Side-chain edits in a nanobody against a bacterial cytotoxin

An arginine on one helix of the target, a bacterial cytotoxin, meets two residues of the starting nanobody's CDR1 loop. The site runs from there across a nonpolar patch to a strand bearing another arginine and a lysine. All structures and binding effects described here are computed, not measured.

Target: MSILRLKMSDETADLIRSLHPDIKRKIKAALQTVLSDPLSGKALKDELEGLQSFKVGKFRVIYKTTKDKGVIEVVTIGPRKTIYEETFRLLKRGKL

Starting nanobody: EVQLVESGGGLVQAGGSLRLSCVASGINIDLYEIAWYRQPPGNERDWVATIFLTTTEYADSVKGRFTVSRDNAKNTLYLQMNSLEPEDTATYYCWDFNHDIWGQGTLVTVSS

Co-folded model of the target and the binder:
Amino acid sequence: MSILRLKMSDETADLIRSLHPDIKRKIKAALQTVLSDPLSGKALKDELEGLQSFKVGKFRVIYKTTKDKGVIEVVTIGPRKTIYEETFRLLKRGKL
Amino acid sequence: EVQLVESGGGLVQAGGSLRLSCVASGINIDLYEIAWYRQPPGNERDWVATIFLTTTEYADSVKGRFTVSRDNAKNTLYLQMNSLEPEDTATYYCWDFNHDIWGQGTLVTVSS
């Protein structure tokens, strides 16, 4: 099996660094779970098809697995209430 | 502006140990996947070890002898190399996967 590698933007990394220690710890654990089992997140539908969402309390980790490159890209992270709108905005701007 | 700088290489006898350092500047490496590669003389770069958060992986040739670790407070990646063999002789590089940035390398020479 090829080794999967996890990639994120500097903006996403900075967002994680700014989180309260309790949620930051849980987000870091979630990233390791996604790396070891990329199918663990919920597959998104409709305009967000191809992305997956991993739940961390009130937060969501949105990611995309590119199997032929062995890469998991963390698209964005944020509160449940706004994450899907933010993800759609990123998709519309071609920033996946 | 963004740099990775390796150090700690040198001449060591077979069976010995060395610890390499990779100091990052211009970025915080705490959340990025960073790897060690090595290039033996006259050969291509080979993957050695990778760390992401607390997850580590190793090439079969170094398992049990090499340990990768990270000190986030110092923004530094380490490679502890034990039970060194002459075939470990190489220039060792660190690589930031997220930014595709390499260090300049540090030479390790293992003599019999």

Numbering is sequential along each chain, with no antibody scheme. Edits are always in the binder, and each variant is built on and compared with the running best.

The first variant is N28L+E57N. Binder N28 in CDR1 lies against target R17 and hydrogen-bonds to it through the backbone, while E57 in CDR2 has no lasting contact. Predicted affinity increases, and this becomes the running best. L28 keeps both interactions. Leucine may suit the arginine's aliphatic stem, but the contacts do not show which edit helps.

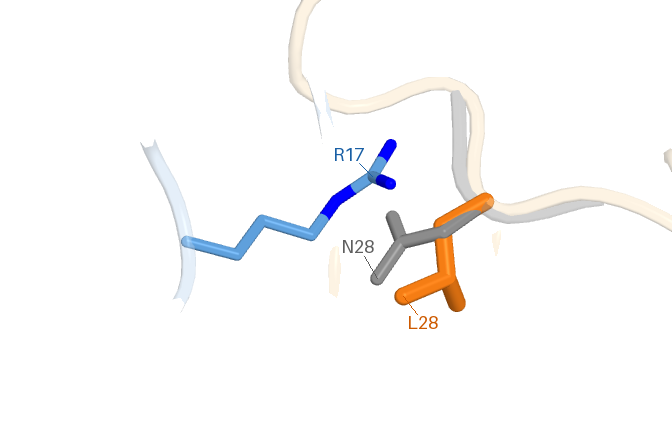
N28L beside target R17, with the old side chain gray, the new one orange and target residues blue. Each close-up shows one of several predicted models, with close polar atoms joined by dashes; a bond that most other predictions lack is treated as absent in the text.

D30Y+E33M+F52S alters three contacts. D30 forms a salt bridge with target R17, E33 forms another with target R5 and hydrogen-bonds to the target L6 backbone, and F52 in CDR2 covers target L6, L31 and L35. The modelled interaction gets much weaker, with no reliable pose. Losing an aromatic ring from a leucine patch is one plausible cause among several.

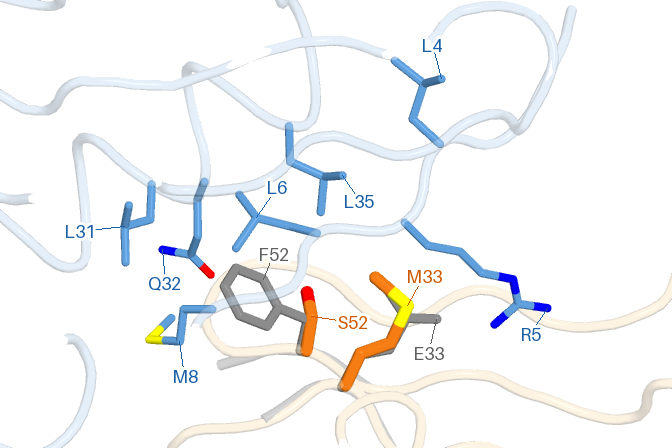
F52S and E33M overlaid on the earlier pose, near target R5, L6, L31 and L35.

In E33Q+N98E, the edits replace the partner of target R5 and a CDR3 asparagine that touches target K7 and hydrogen-bonds to the target M8 backbone. Predicted affinity decreases sharply, and the binding mode is uncertain. Glutamate at 98 may fit poorly, since it cannot donate a hydrogen bond and lies near target D10.

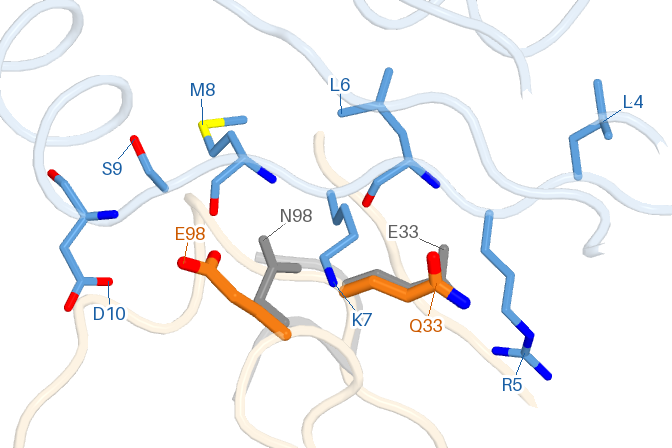
N98E and E33Q overlaid on the earlier pose, along target R5, K7, M8 and D10.

L31V+F52E changes binder L31, which nestles among target M8, A13, I16, R17 and K28, together with the ring over the leucine patch. The pair is predicted to impair binding severely. No dependable complex emerges, perhaps because valine underfills its pocket and glutamate puts charge against nonpolar surface.

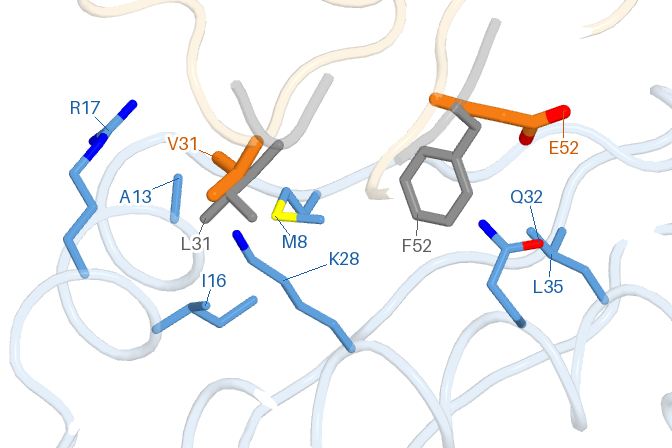
L31V and F52E among target M8, A13, I16, R17 and L35.

L31Q+E33Q+N98Q places glutamine at the pocket leucine and at the partners of target R5 and K7. It is predicted to be strongly deleterious, and its placement is unresolved. A polar amide probably suits the largely nonpolar pocket poorly, though the three effects cannot be separated.

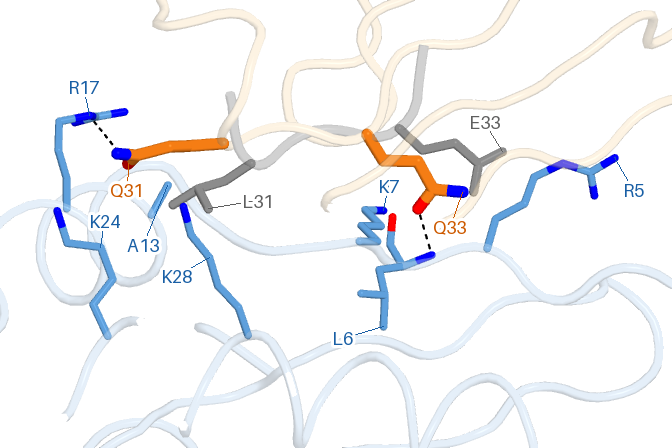
L31Q and E33Q near target R5, L6, A13, R17 and K28.

D30L+T55S edits the aspartate paired with target R17 and a CDR2 threonine that, in the running best, hydrogen-bonds to target Q32. Predicted affinity decreases greatly, leaving no trustworthy pose. Serine retains a hydroxyl, so the missing carboxylate is the likelier cause.

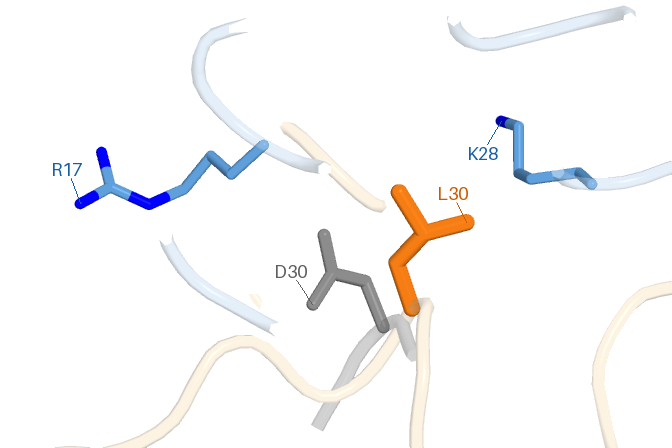
D30L beside target R17 and K28.

L31F+Y32V+E33F rewrites three consecutive CDR1 residues. Between the pocket leucine and the partner of target R5, binder Y32 rests on target M8 and A13 and hydrogen-bonds to target D10. The modelled interaction becomes far weaker and has no settled geometry. Phenylalanine may crowd the pocket at 31, and valine offers neither the tyrosine's ring nor its hydroxyl.

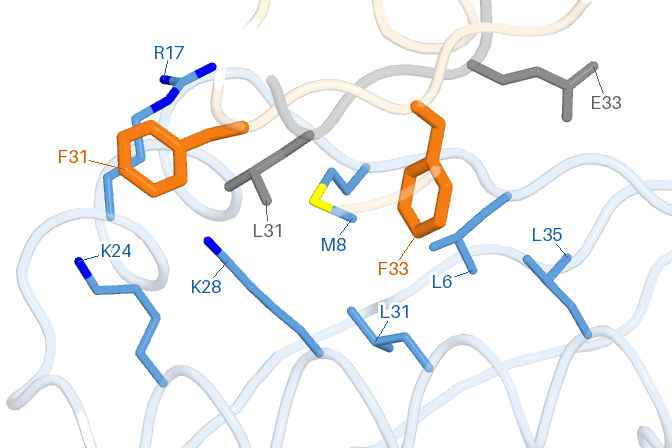
L31F and E33F near target L6, M8, R17, K28 and L35.

Y32D+L53M+F97K spans all three CDRs. Besides that tyrosine, it replaces L53, which leans on target K28 and Q32, and F97, which contacts target R5, K7 and V71. A large decrease in affinity is predicted, without a credible pose. Repulsion could contribute, as aspartate would approach target D10 and lysine would face two basic residues.

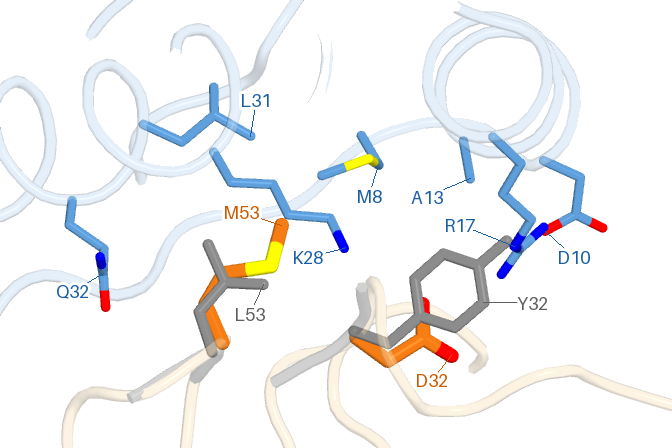
L53M and Y32D overlaid on the earlier pose, near target D10, A13, K28 and Q32.

A35I+F97W+N98S combines an edit at A35, which has no regular target contact, with two at the CDR3 residues along the target strand. It is predicted to impair binding substantially. W97 keeps the phenylalanine's partners, but S98 only grazes target K7 and lacks the backbone hydrogen bond, and I35 just brushes target R5. Binder Y32 also loses target M8, and F52 loses target L31, suggesting that the fit loosens more widely.

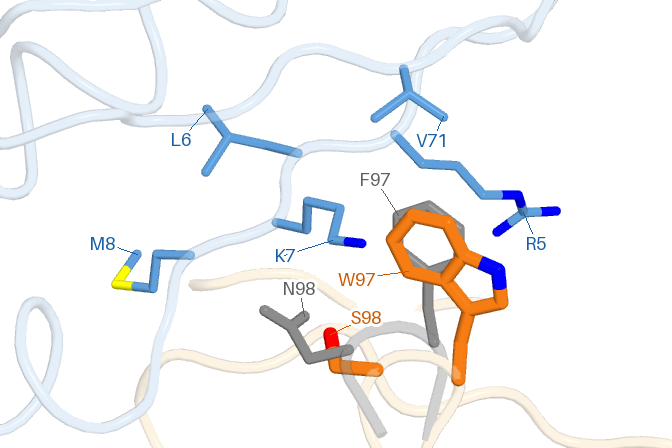
F97W and N98S along target R5, L6, K7, M8 and V71.

L31A+L53A+F97E replaces the pocket leucine, the leucine beside target K28 and Q32, and the ring on the strand. Predicted affinity decreases steeply, and no pose is well supported. Glutamate could complement target R5 and K7, but apparently does not offset so much lost nonpolar contact.

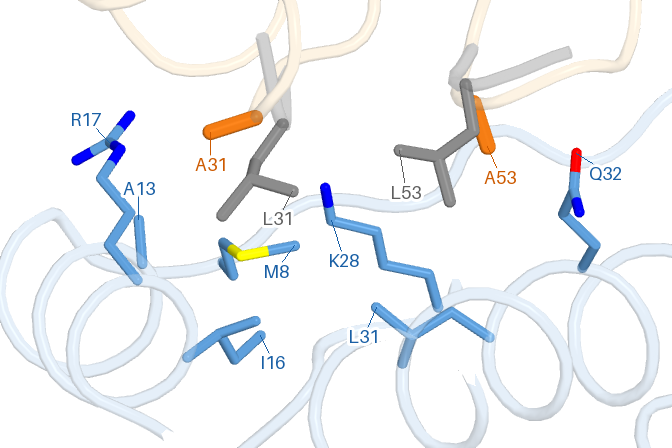
L31A and L53A overlaid on the earlier pose, near target M8, I16, K28 and Q32.

With L31A+F52G, the side chains in the pocket and on the leucine patch both shrink. The modelled interaction is again much weaker, with an undetermined orientation. Both surfaces are probably left uncovered.

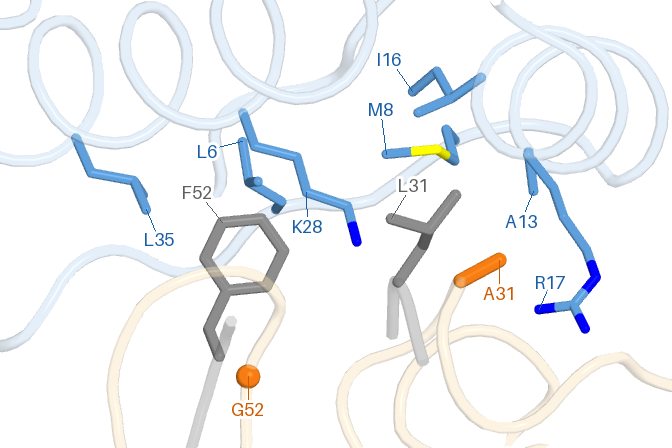
L31A and F52G facing target L6, M8, A13, I16 and L35.

D30N+F97Y turns the partner of target R17 into an amide and adds a hydroxyl to the ring contacting target R5, K7 and V71. These edits are predicted to be highly deleterious. N30 makes a hydrogen bond in place of the salt bridge, and Y97 retains only R5. Both losses probably matter, despite the similar shapes.

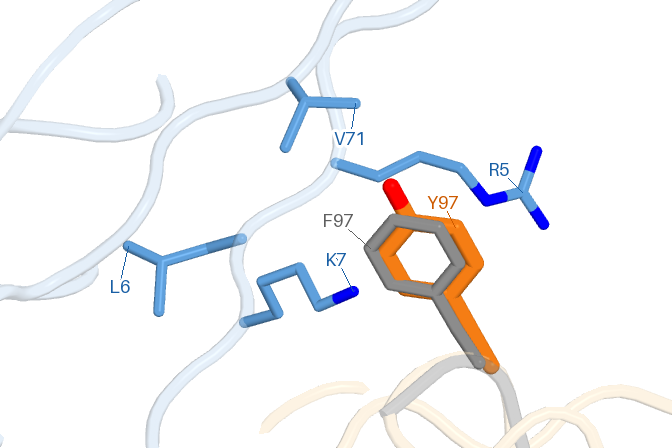
F97Y beside target R5, L6, K7 and V71.

A35T+L53F+N98A changes the noncontacting alanine, the leucine against target K28 and Q32, and the asparagine bonded to the target M8 backbone. Predicted affinity decreases heavily, and the docking is uncertain. Alanine cannot make the side-chain hydrogen bond, and a ring may be too bulky at 53.

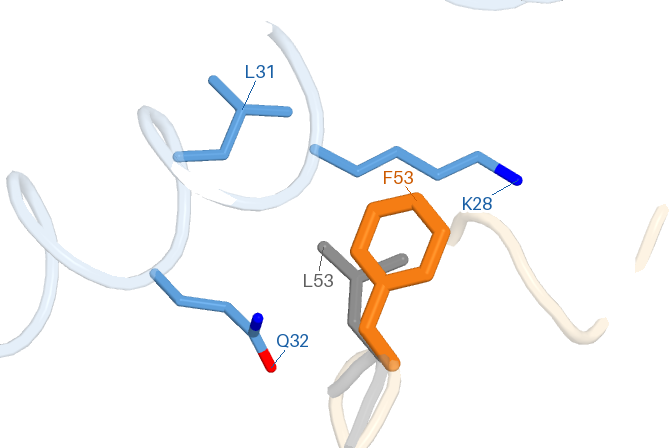
L53F overlaid on the earlier pose, near target K28, L31 and Q32.

I34L+T54S+T55I edits I34, which makes no persistent contact, and two CDR2 threonines that each hydrogen-bond to target Q32 through backbone and side chain. The modelled interaction gets stronger, and all three edits are carried forward. S54 preserves its hydrogen bonds, whereas I55 trades them for close contact with target Q32 and L35. L34 stays off the target. Wider coverage of the leucine patch is a plausible reason, though no edit is tested alone.

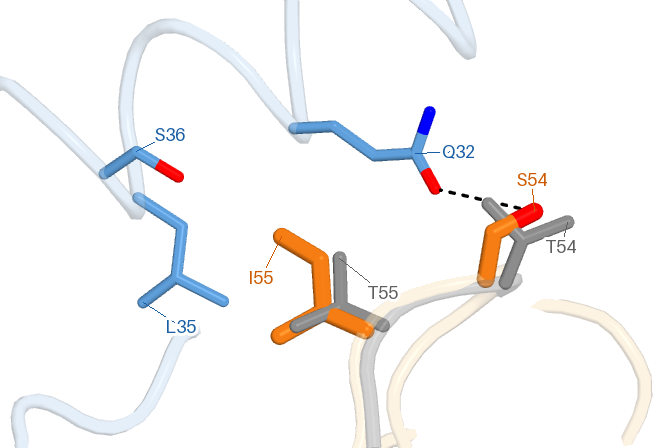
T55I and T54S beside target Q32, L35 and S36.

D30V+S54F replaces the polar partners of target R17 and Q32. The combination is predicted to impair binding greatly and yields no convincing pose. Neither new side chain can hydrogen-bond, which probably leaves both target residues less well satisfied.

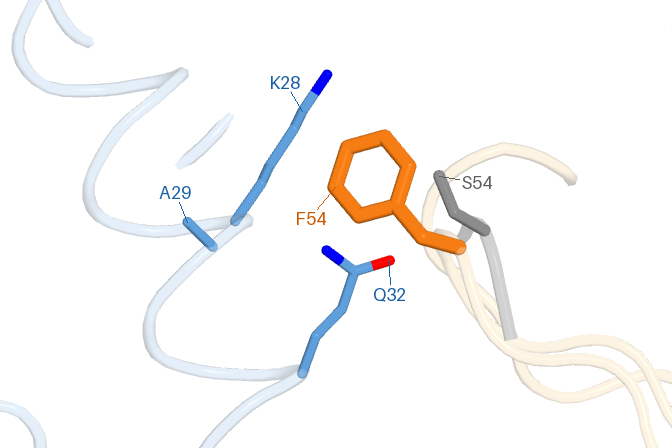
S54F overlaid on the earlier pose, near target K28, A29 and Q32.

Y32H+N57I changes the tyrosine that meets target M8, A13 and D10, along with N57, which touches target I3 in the running best. Predicted affinity decreases by a wide margin. H32 gives up those partners and only skims target R17, and I57 has no stable contact. Framework W47 also loses target I3, and binder I55 loses target L35. Histidine may be too short and polar to replace the tyrosine.

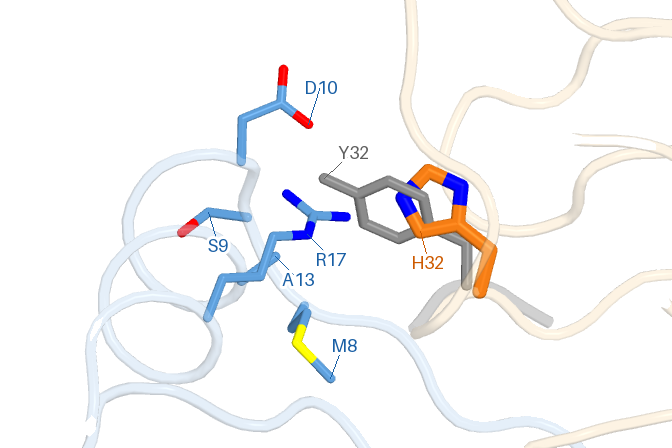
Y32H near target M8, D10, A13 and R17.

E33F+N57R replaces the glutamate bonded to target R5 and the target L6 backbone, and the asparagine touching target I3. It is predicted to improve binding and becomes the running best. F33 lies against target R5 and L35, R57 has no lasting contact, and binder Y37 loses a hydrogen bond to R5. Nonpolar contact, perhaps with cation–π attraction, may outweigh the lost polar bonds. The salt bridge thus appears dispensable, and the earlier loss with L31F+Y32V+E33F more likely stems from positions 31 and 32.

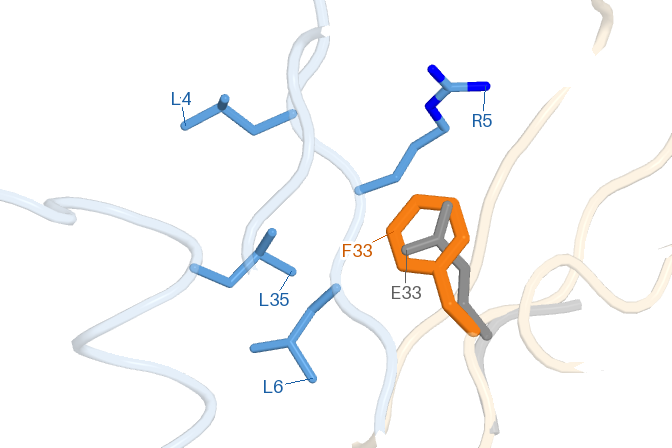
E33F beside target L4, R5, L6 and L35.

The best design overall carries N28L+E33F+I34L+T54S+T55I+E57R. Its modelled interface is well defined, and its predicted affinity is far higher than at the start.

Final nanobody: EVQLVESGGGLVQAGGSLRLSCVASGILIDLYFLAWYRQPPGNERDWVATIFLSITRYADSVKGRFTVSRDNAKNTLYLQMNSLEPEDTATYYCWDFNHDIWGQGTLVTVSS

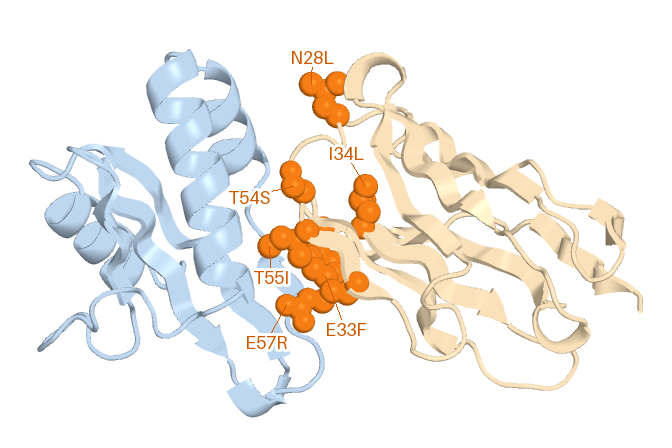
The final complex, with the target pale blue, the binder pale orange and side chains that differ from the start as orange spheres.

The predictions favor a nonpolar core with specific polar contacts around it, although every edit is tested in combination. Binder position 31 suits a leucine in the pocket by target M8, A13 and I16. F52, extended by F33 and I55, covers the target's leucine patch, and L53 rests on target K28 and Q32. The two target arginines appear to differ: R17 favors an aspartate at 30, with L28 alongside, while R5 accepts the rings of F33, W95 and F97. Binder Y32 and H99 hydrogen-bond to target D10, N98 to the target M8 backbone, and a small hydroxyl side chain at 54 to target Q32.

The predictions disfavor variants that resize binder L31 or make it polar, strip the ring from F52, or neutralize D30. Replacing Y32, L53, F97 or N98 likewise accompanies large predicted losses, even when the substitute is chemically similar.